# Nanobody substitutions against a cupin barrel protein

The target is a Cupin 2 conserved barrel domain-containing protein from Aureobasidium, possibly a single domain of it.

Target sequence: MAPKSRKEAEAEVRGWGFSHVFTWTDRPNAHYPPHTHAGVTTHLVLKGSLTLTYPDDPDPRKEQCHVGDRFDVDANKCHEVWIGPEGCTYVIGE

Starting nanobody (binder) sequence, numbered sequentially along the chain: QVQLVESGGGLVQAGGSLRLSCAASGSTSNIQKMGWYRQAPGKQRELVAAIFEGRLRIYADSVKGRFTLSRDNAKNTVYLQMNSLKPEDTAVYYCNVRLDDEYWGQGTQVTVSS

Folding the sequences together gives this model.
């Protein structure tokens, strides 16, 4: 199936119930240290990959996300992200 | 072209407060991210706090509850209110703005003494 366009992906995320939706691109190997945000967010990967971990979980694991994968982060949940070697483009909903 | 003017750093005792500001000027009509990074001696530059698309705020876990990021859209200025400062917060703080490219300030020193 052809890759989903930015507009189609943003519409899909809005359909999941998120009111503020935007597409974000990170450069290769960018690193987000453990961080939080106040509300629930969703993420739908359009291009590239990233690795996600929840360092405050009892047995934290690294999870890879690729094109088509979705991950949600609960309000105030600490998480850490490494952007893959090709960068990553993903839709964020909040 | 975007120019960034940082201010507000300095020396403060532990438990104290500082407020950093970063004013963006020039071609600022499409700012995608504004925020602050810091770099302590011998460490890599790390994210402190950022506002994405004018709305989504993220904070490094090490500063959550102590630092507050705010933006004055009329002035294209972002502020970092730093409360309950600790010696571990000692670093050069860099303003960061992204449009198509990333822009960085020259940095402002924050030193927290015990």
């Amino acid at each position: 199936m052809a890759p989903k366009s930015r507009k189609e992906a943003e519409a899909e995320v809005r359909g999941w119930g998120f009111s503020h939706v935007f597409t974000w691109t990170d450069r290769p190997n960018a690193h987000y240290p453990p961080h939080t945000h106040a509300g629930v967010t969703t993420h739908l990967v359009l291009k590239g990959s990233l690795t996600l971990t929840y360092p405050d979980d009892p047995d934290p694991r690294k999870e890879q996300c690729h094109v088509g994968d979705r991950f949600d982060v609960d309000a105030n949940k600490c998480h850490e992200v490494w952007i893959g070697p090709e960068g990553c483009t993903y839709v964020i909903g909040e | 072209q975007v120019q960034l003017v940082e201010s507000g750093g300095g020396l403060v005792q532990a438990g104290g407060s500082l407020r950093l500001s970063c004013a963006a000027s020039g071609s600022t009509s499409n700012i995608q991210k504004m925020g602050w990074y810091r770099q302590a001696p011998g460490k890599q530059r790390e994210l402190v706090a950022a506002i994405f698309e004018g709305r989504l705020r993220i904070y490094a876990d090490s500063v959550k509850g102590r630092f507050t990021l705010s933006r004055d859209n009329a002035k294209n200025t972002v502020y970092l209110q730093m409360n309950s400062l600790k010696p571990e917060d000692t670093a050069v703080y860099y303003c960061n703005v992204r449009l198509d490219d990333e822009y960085w300030g020259q940095g402002t020193q924050v030193t927290v003494s015990s």

All structures, and all judgments of whether binding rises, falls or holds, are computed rather than measured.

## Arginine 55 to serine, aspartate 101 to glutamate

Given Ser55 and Glu101, the variant is expected to bind more weakly than the running best, here the starting design. In CDR2, Arg55 rests against target His20, which a short serine may not reach. CDR3's Asp101 only grazes target Arg27. The variant has no reliable pose to check.

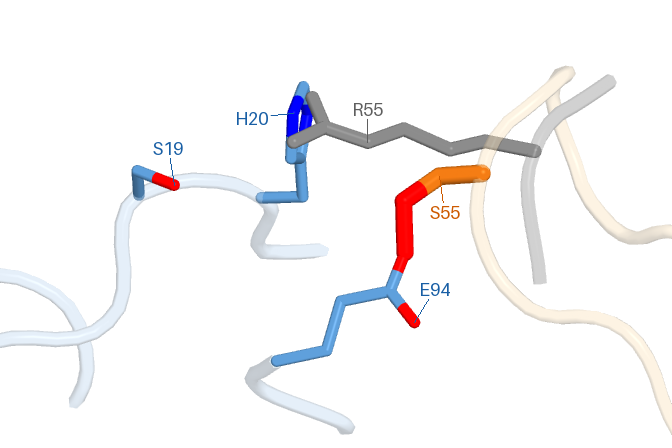
Arginine 55 to serine near target His20, with the old side chain gray, the new one orange and target residues blue. Only one of the repeated predictions is pictured each time, with dashes for its possible hydrogen bonds; the text goes by what most predictions agree on, which may be fewer bonds.

## Lysine 33 to tyrosine, isoleucine 58 to serine, glutamate 102 to leucine

With Tyr33, Ser58 and Leu102, predicted binding comes out far weaker than for the running best. CDR1's Lys33 lies against target Trp24, while Glu102 is peripheral. CDR2's Ile58 meets target Tyr32, His35 and His37, and serine offers these rings much less nonpolar surface. That may contribute, but the new pose is uncertain.

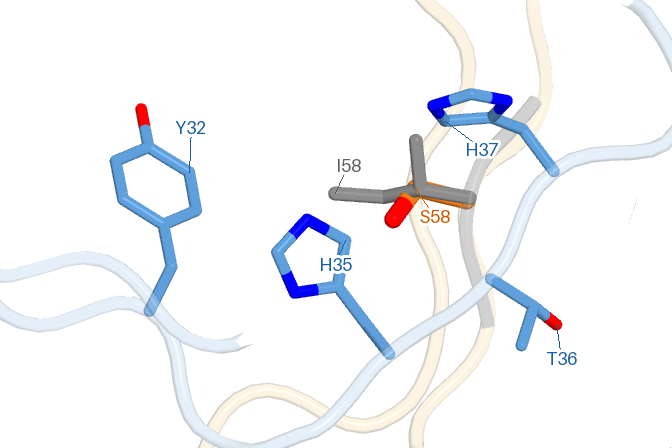
Isoleucine 58 to serine, overlaid on the earlier pose, with target Tyr32, His35 and His37.

## Glutamate 53 to alanine, leucine 56 to serine, arginine 98 to asparagine

The modelled interaction of the Ala53, Ser56, Asn98 variant loses much strength against the running best. In CDR2, Glu53 contacts target Phe22, and Leu56 target His37 and Glu94. CDR3's Arg98 leans on target Trp24 and hydrogen-bonds to the target's Thr25 backbone. No dependable pose emerges, perhaps because all three replacements are shorter.

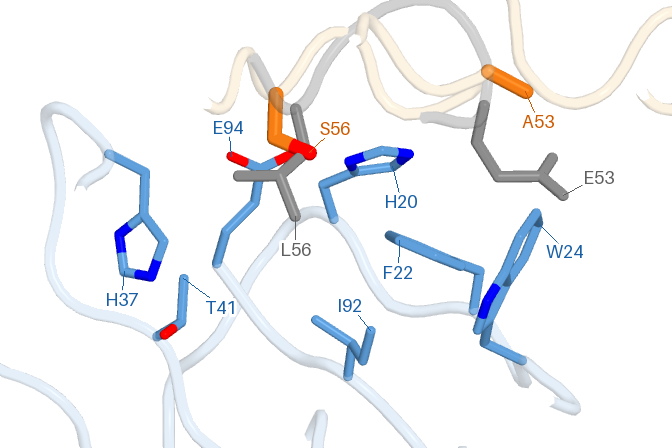
Leucine 56 to serine and glutamate 53 to alanine, overlaid on the earlier pose, with target Phe22, His37 and Glu94.

## Glutamate 53 to lysine, leucine 56 to isoleucine, isoleucine 58 to tyrosine

The Lys53, Ile56, Tyr58 variant's predicted affinity sinks far below the running best. A charge reverses beside target Phe22, a branch shifts beside target His37, and a bulky ring replaces the isoleucine at target Tyr32. Without a trustworthy pose, these effects cannot be separated.

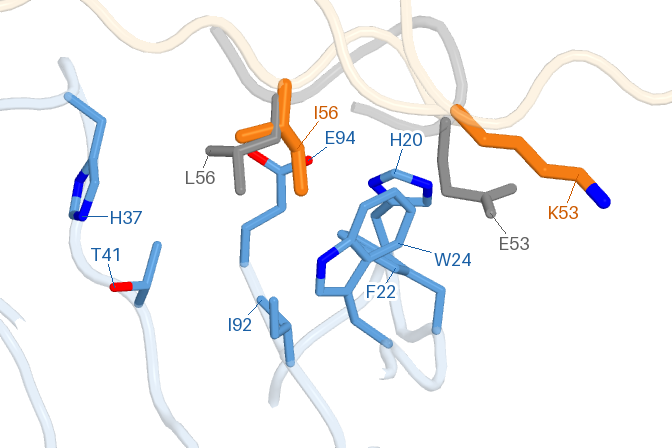
Leucine 56 to isoleucine and glutamate 53 to lysine, overlaid on the earlier pose, with target Phe22 and His37.

## Leucine 56 to tyrosine, aspartate 100 to tyrosine

Given Tyr56 and Tyr100, the variant is expected to fall far short of the running best. Asp100 only brushes target Arg27, so a poor fit in Leu56's place, against target His37 and Glu94, seems the likelier cause. The variant cannot be placed with confidence.

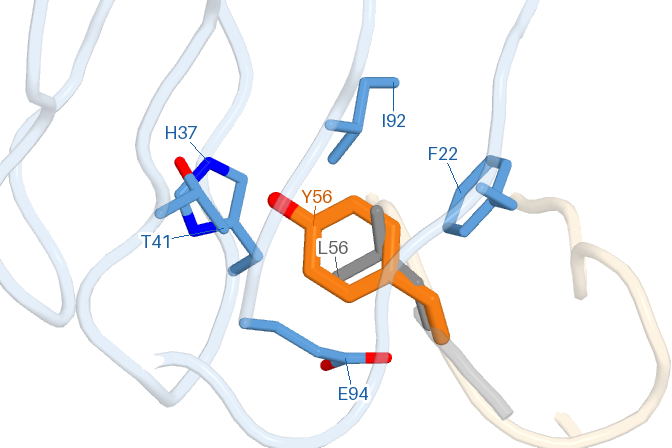
Leucine 56 to tyrosine, overlaid on the earlier pose, with target His37 and Glu94.

## Arginine 55 to valine, arginine 57 to alanine

With Val55 and Ala57, predicted binding comes out stronger than for the running best. Position 55 trades target His20 for target Phe22, a suitably nonpolar partner for valine, and binder Phe52 gains contact with target Tyr32. Position 57 still only skims target Thr36 and His37. Better packing may explain the gain, and both substitutions carry forward.

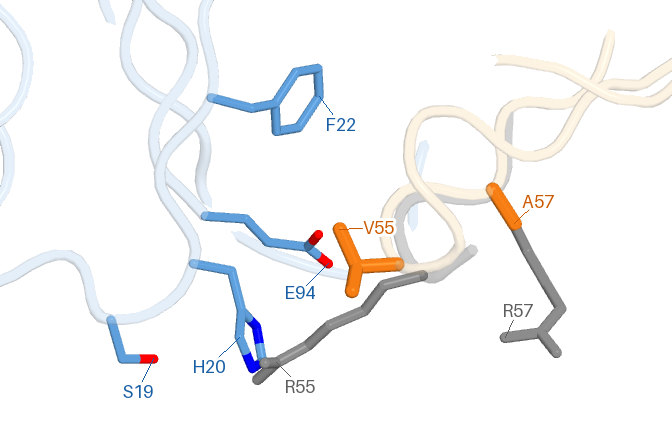
Arginine 55 to valine and arginine 57 to alanine, with target His20 and Phe22.

## Alanine 57 to glycine, tyrosine 59 to histidine, glutamate 102 to glutamine

The modelled interaction of the Gly57, His59, Gln102 variant is much weaker than that of the running best. Ala57 and Glu102 hardly reach the target, but Tyr59 forms a backbone-to-backbone hydrogen bond with target Thr36. Flexible glycine might loosen this stretch of CDR2, though no reliable pose confirms it.

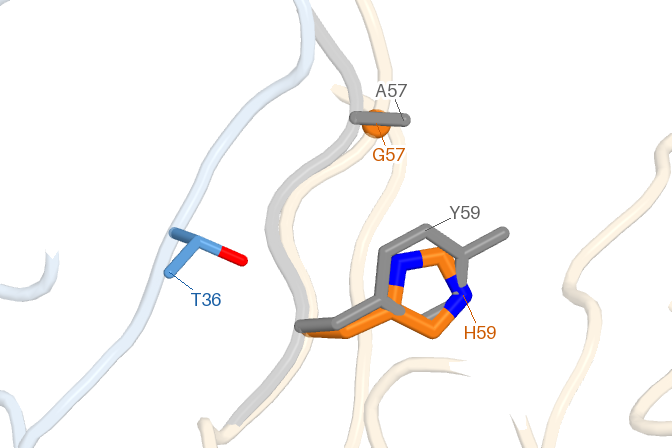
Tyrosine 59 to histidine and alanine 57 to glycine, overlaid on the earlier pose, with target Thr36.

## Glutamine 32 to leucine, leucine 56 to isoleucine, tyrosine 59 to phenylalanine

The Leu32, Ile56, Phe59 variant's predicted affinity drops far below the running best. Leu32 keeps glutamine's contact with target Trp24, and Phe59 keeps the backbone bond. Ile56 retains target Phe22 and Glu94 but loses target His37, while Val55 leaves target Phe22. This suggests that leucine's shape matters at 56, although the substitution is not isolated.

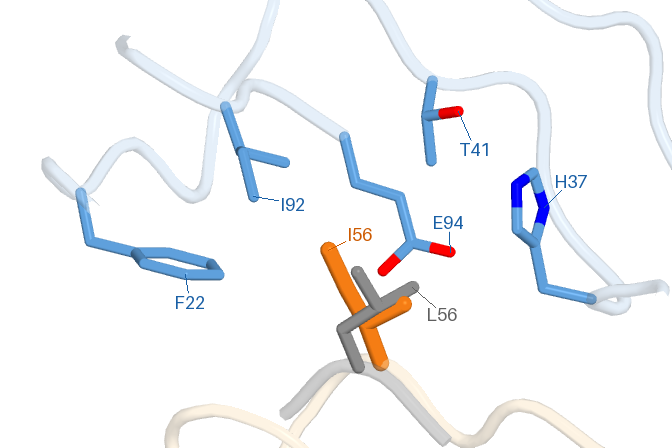
Leucine 56 to isoleucine, with target Phe22, His37 and Glu94.

## Glutamate 53 to glycine, alanine 57 to glycine, tyrosine 59 to arginine

Given Gly53, Gly57 and Arg59, the variant is expected to bind far more weakly than the running best. The side chain against target Phe22 disappears, and two glycines may slacken the loop that pairs with target Thr36. The pose is too uncertain to say more.

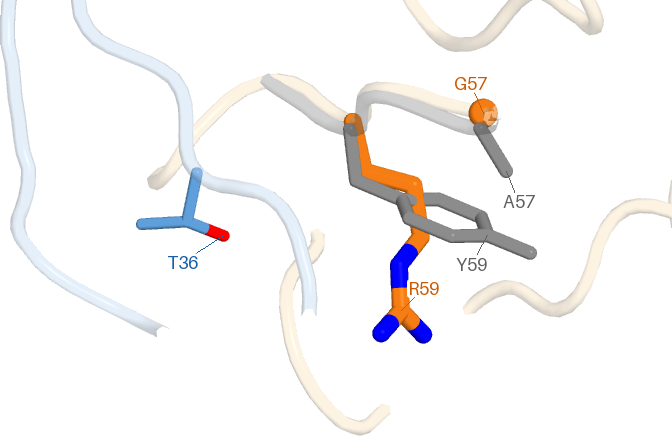
Tyrosine 59 to arginine and alanine 57 to glycine, overlaid on the earlier pose, with target Thr36.

## Glutamate 53 to aspartate, valine 55 to arginine, alanine 57 to isoleucine

With Asp53, Arg55 and Ile57, predicted binding comes out stronger than for the running best. Asp53 keeps target Phe22 and now also contacts and hydrogen-bonds to target His20, whose ring can donate to a carboxylate. Arg55 returns from target Phe22 to His20, Ile57 stays peripheral, and binder Phe52 loses target Tyr32. The added contacts at target His20 may outweigh those losses. All three substitutions carry forward.

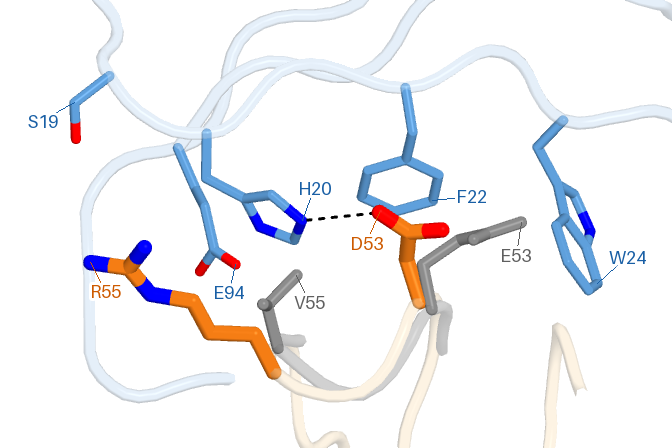
Glutamate 53 to aspartate and valine 55 to arginine, with target His20 and Phe22.

## Aspartate 53 to asparagine, isoleucine 58 to threonine, tyrosine 59 to leucine

The modelled interaction of the Asn53, Thr58, Leu59 variant loses considerable strength against the running best. Asparagine removes the charge beside target His20, threonine brings a hydroxyl to the rings Ile58 touches, and leucine alters the residue paired with target Thr36. No credible pose shows which matters.

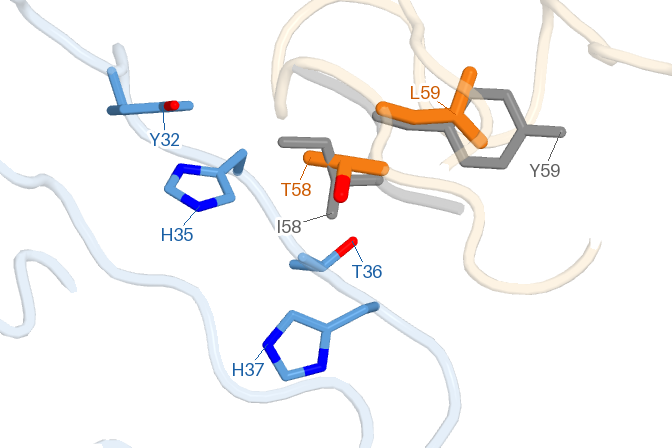
Isoleucine 58 to threonine and tyrosine 59 to leucine, overlaid on the earlier pose, with target Tyr32, His35, Thr36 and His37.

## Aspartate 53 to glutamate, isoleucine 57 to threonine, leucine 99 to alanine

The Glu53, Thr57, Ala99 variant's predicted affinity stays about level with the running best, which is kept. Glu53 retains target Phe22 but loses target His20, and framework Leu47 loses target Tyr32. Position 57 remains marginal and 99 makes no lasting contact. The hydrogen bond to target His20 therefore seems dispensable here.

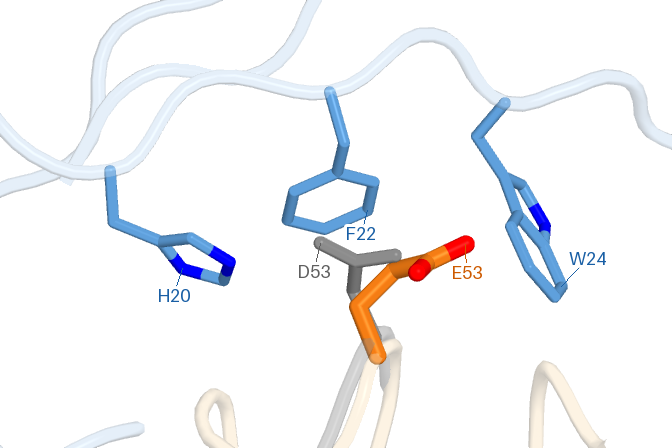
Aspartate 53 to glutamate, with target His20 and Phe22.

## Aspartate 53 to serine, arginine 55 to tryptophan, arginine 98 to tyrosine

Given Ser53, Trp55 and Tyr98, the variant is expected to trail the running best by a wide margin. Both binder residues at target His20 change, and tyrosine lacks the guanidinium group with which arginine can bond to the target's Thr25 backbone. Either could matter, but the pose is unresolved.

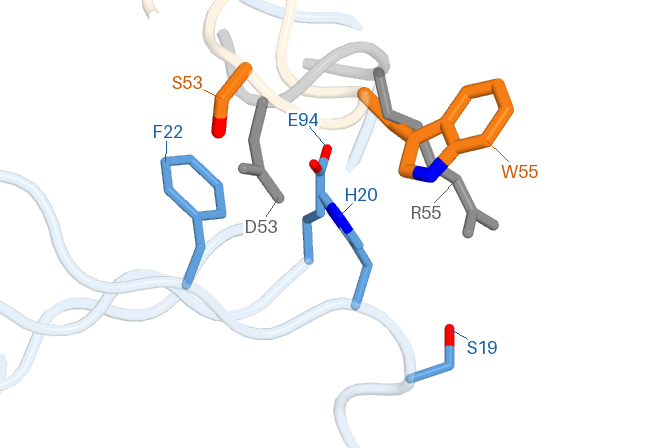
Arginine 55 to tryptophan and aspartate 53 to serine, with target His20 and Phe22.

## Aspartate 53 to isoleucine, arginine 55 to histidine, arginine 98 to isoleucine

With Ile53, His55 and Ile98, predicted binding comes out far weaker than for the running best. Isoleucine side chains cannot hydrogen-bond to target His20 or Thr25, and histidine has less reach than Arg55. These are plausible costs only, since no dependable pose results.

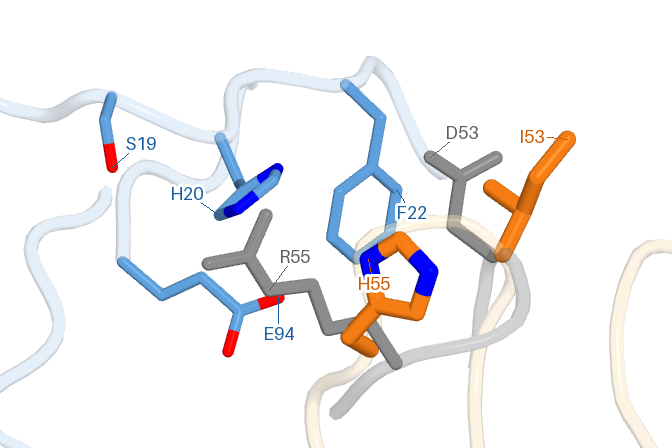
Aspartate 53 to isoleucine and arginine 55 to histidine, with target His20 and Phe22.

## Aspartate 53 to serine, isoleucine 58 to valine, arginine 98 to tyrosine

The modelled interaction of the Ser53, Val58, Tyr98 variant is far weaker than that of the running best. Ser53 still hydrogen-bonds to target His20 but packs only against target Phe22. The smaller Val58 loses target Tyr32, and Leu47 loses target Tyr32 and Pro33. Tyr98 keeps target Trp24 without the Thr25 bond. A new salt bridge from binder Asp101 to target Arg27 apparently cannot compensate.

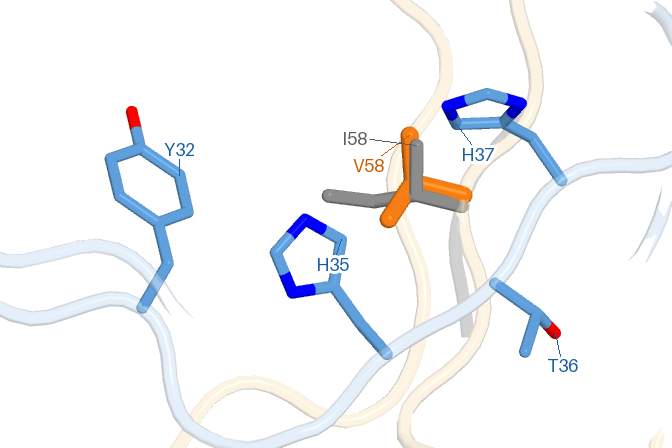
Isoleucine 58 to valine, with target Tyr32, His35 and His37.

## Serine 29 to phenylalanine, isoleucine 57 to methionine, aspartate 100 to glutamate

The Phe29, Met57, Glu100 variant's predicted affinity rises above the running best. Positions 29 in CDR1 and 100 in CDR3 have no lasting target contact before or after. Met57 grazes target Ala38 as well as Thr36 and His37. These contacts do not explain the gain. All three substitutions carry forward.

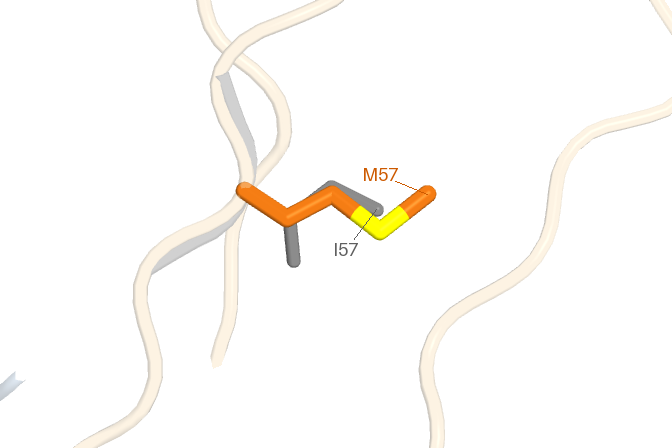
Isoleucine 57 to methionine, with no target residue close enough to draw.

## Arginine 55 to phenylalanine, tyrosine 59 to aspartate, arginine 98 to histidine

Given Phe55, Asp59 and His98, the variant is expected to fall far short of the running best. Phe55 keeps target His20 and adds target Glu94, while Asp53 stops packing against that histidine. Asp59 preserves the backbone bond. His98 keeps target Trp24 but loses the Thr25 bond, a possible cause. Framework Asp61 no longer sits near the like-charged target Asp56, but any relief seems insufficient.

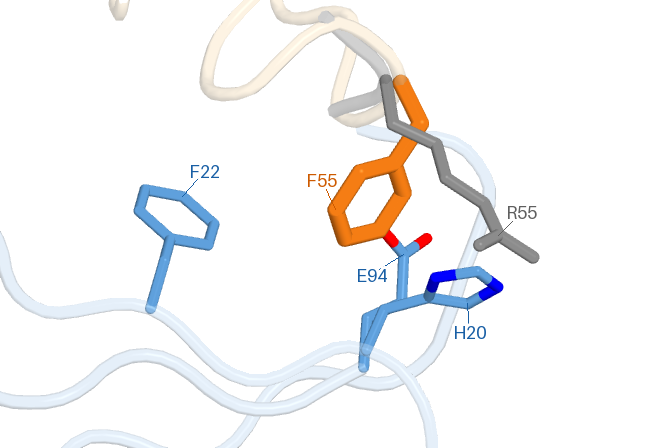
Arginine 55 to phenylalanine, with target His20, Phe22 and Glu94.

## Lysine 33 to arginine, aspartate 53 to tryptophan

With Arg33 and Trp53, predicted binding comes out much weaker than for the running best. Arginine keeps the charge beside target Trp24 but adds bulk, and tryptophan may crowd aspartate's place at target His20 and Phe22. No reliable pose tests this.

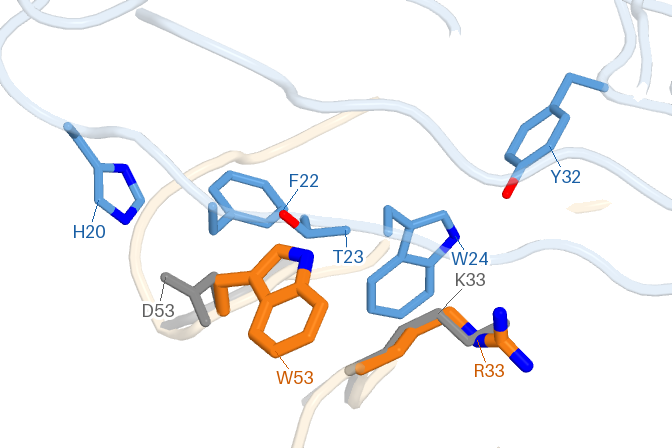
Aspartate 53 to tryptophan and lysine 33 to arginine, overlaid on the earlier pose, with target His20, Phe22 and Trp24.

## The final design and what the target wants

The best design overall differs from the start by serine 29 to phenylalanine, glutamate 53 to aspartate, arginine 57 to methionine and aspartate 100 to glutamate. It is predicted to bind far better, with a confidently modelled interface.

Final sequence: QVQLVESGGGLVQAGGSLRLSCAASGSTFNIQKMGWYRQAPGKQRELVAAIFDGRLMIYADSVKGRFTLSRDNAKNTVYLQMNSLKPEDTAVYYCNVRLEDEYWGQGTQVTVSS

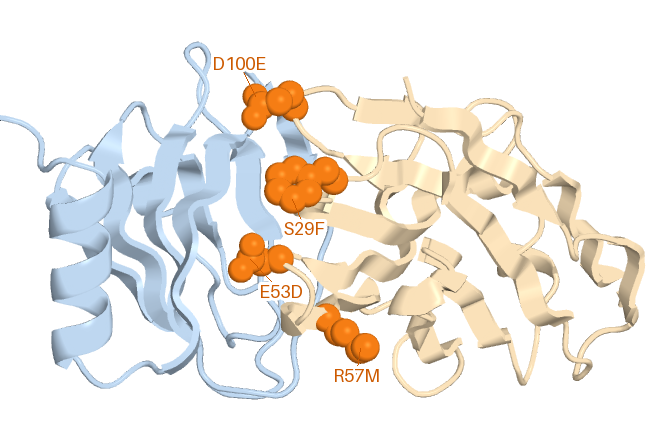
The final complex, with the target pale blue, the binder pale orange and side chains that differ from the start as orange spheres.

Because substitutions always come in groups, individual preferences are inferences. On the target's strand surface, the predictions favor an acidic residue at binder position 53 beside target Phe22, arginine or valine at 55, and Gln32, Lys33 and Phe52 against target Trp24. They also favor Arg98, which combines packing on that tryptophan with a bond to the target's Thr25 backbone.

Along the target's Tyr32 to His37 stretch, they favor closely fitting aliphatic side chains: Leu56 at target His37, Ile58 against the rings, and Leu47 at target Pro33. Binder Tyr59 and Asp61 pair with the backbone of target Thr36 and Pro34, and binder Lys64 rests on that threonine. Position 57 tolerates varied side chains.

The changes to avoid are those found only in variants predicted to bind much worse: glycine at 57, rings at 55, and replacements for Lys33, Leu56, Ile58, Tyr59 or Arg98, even conservative ones.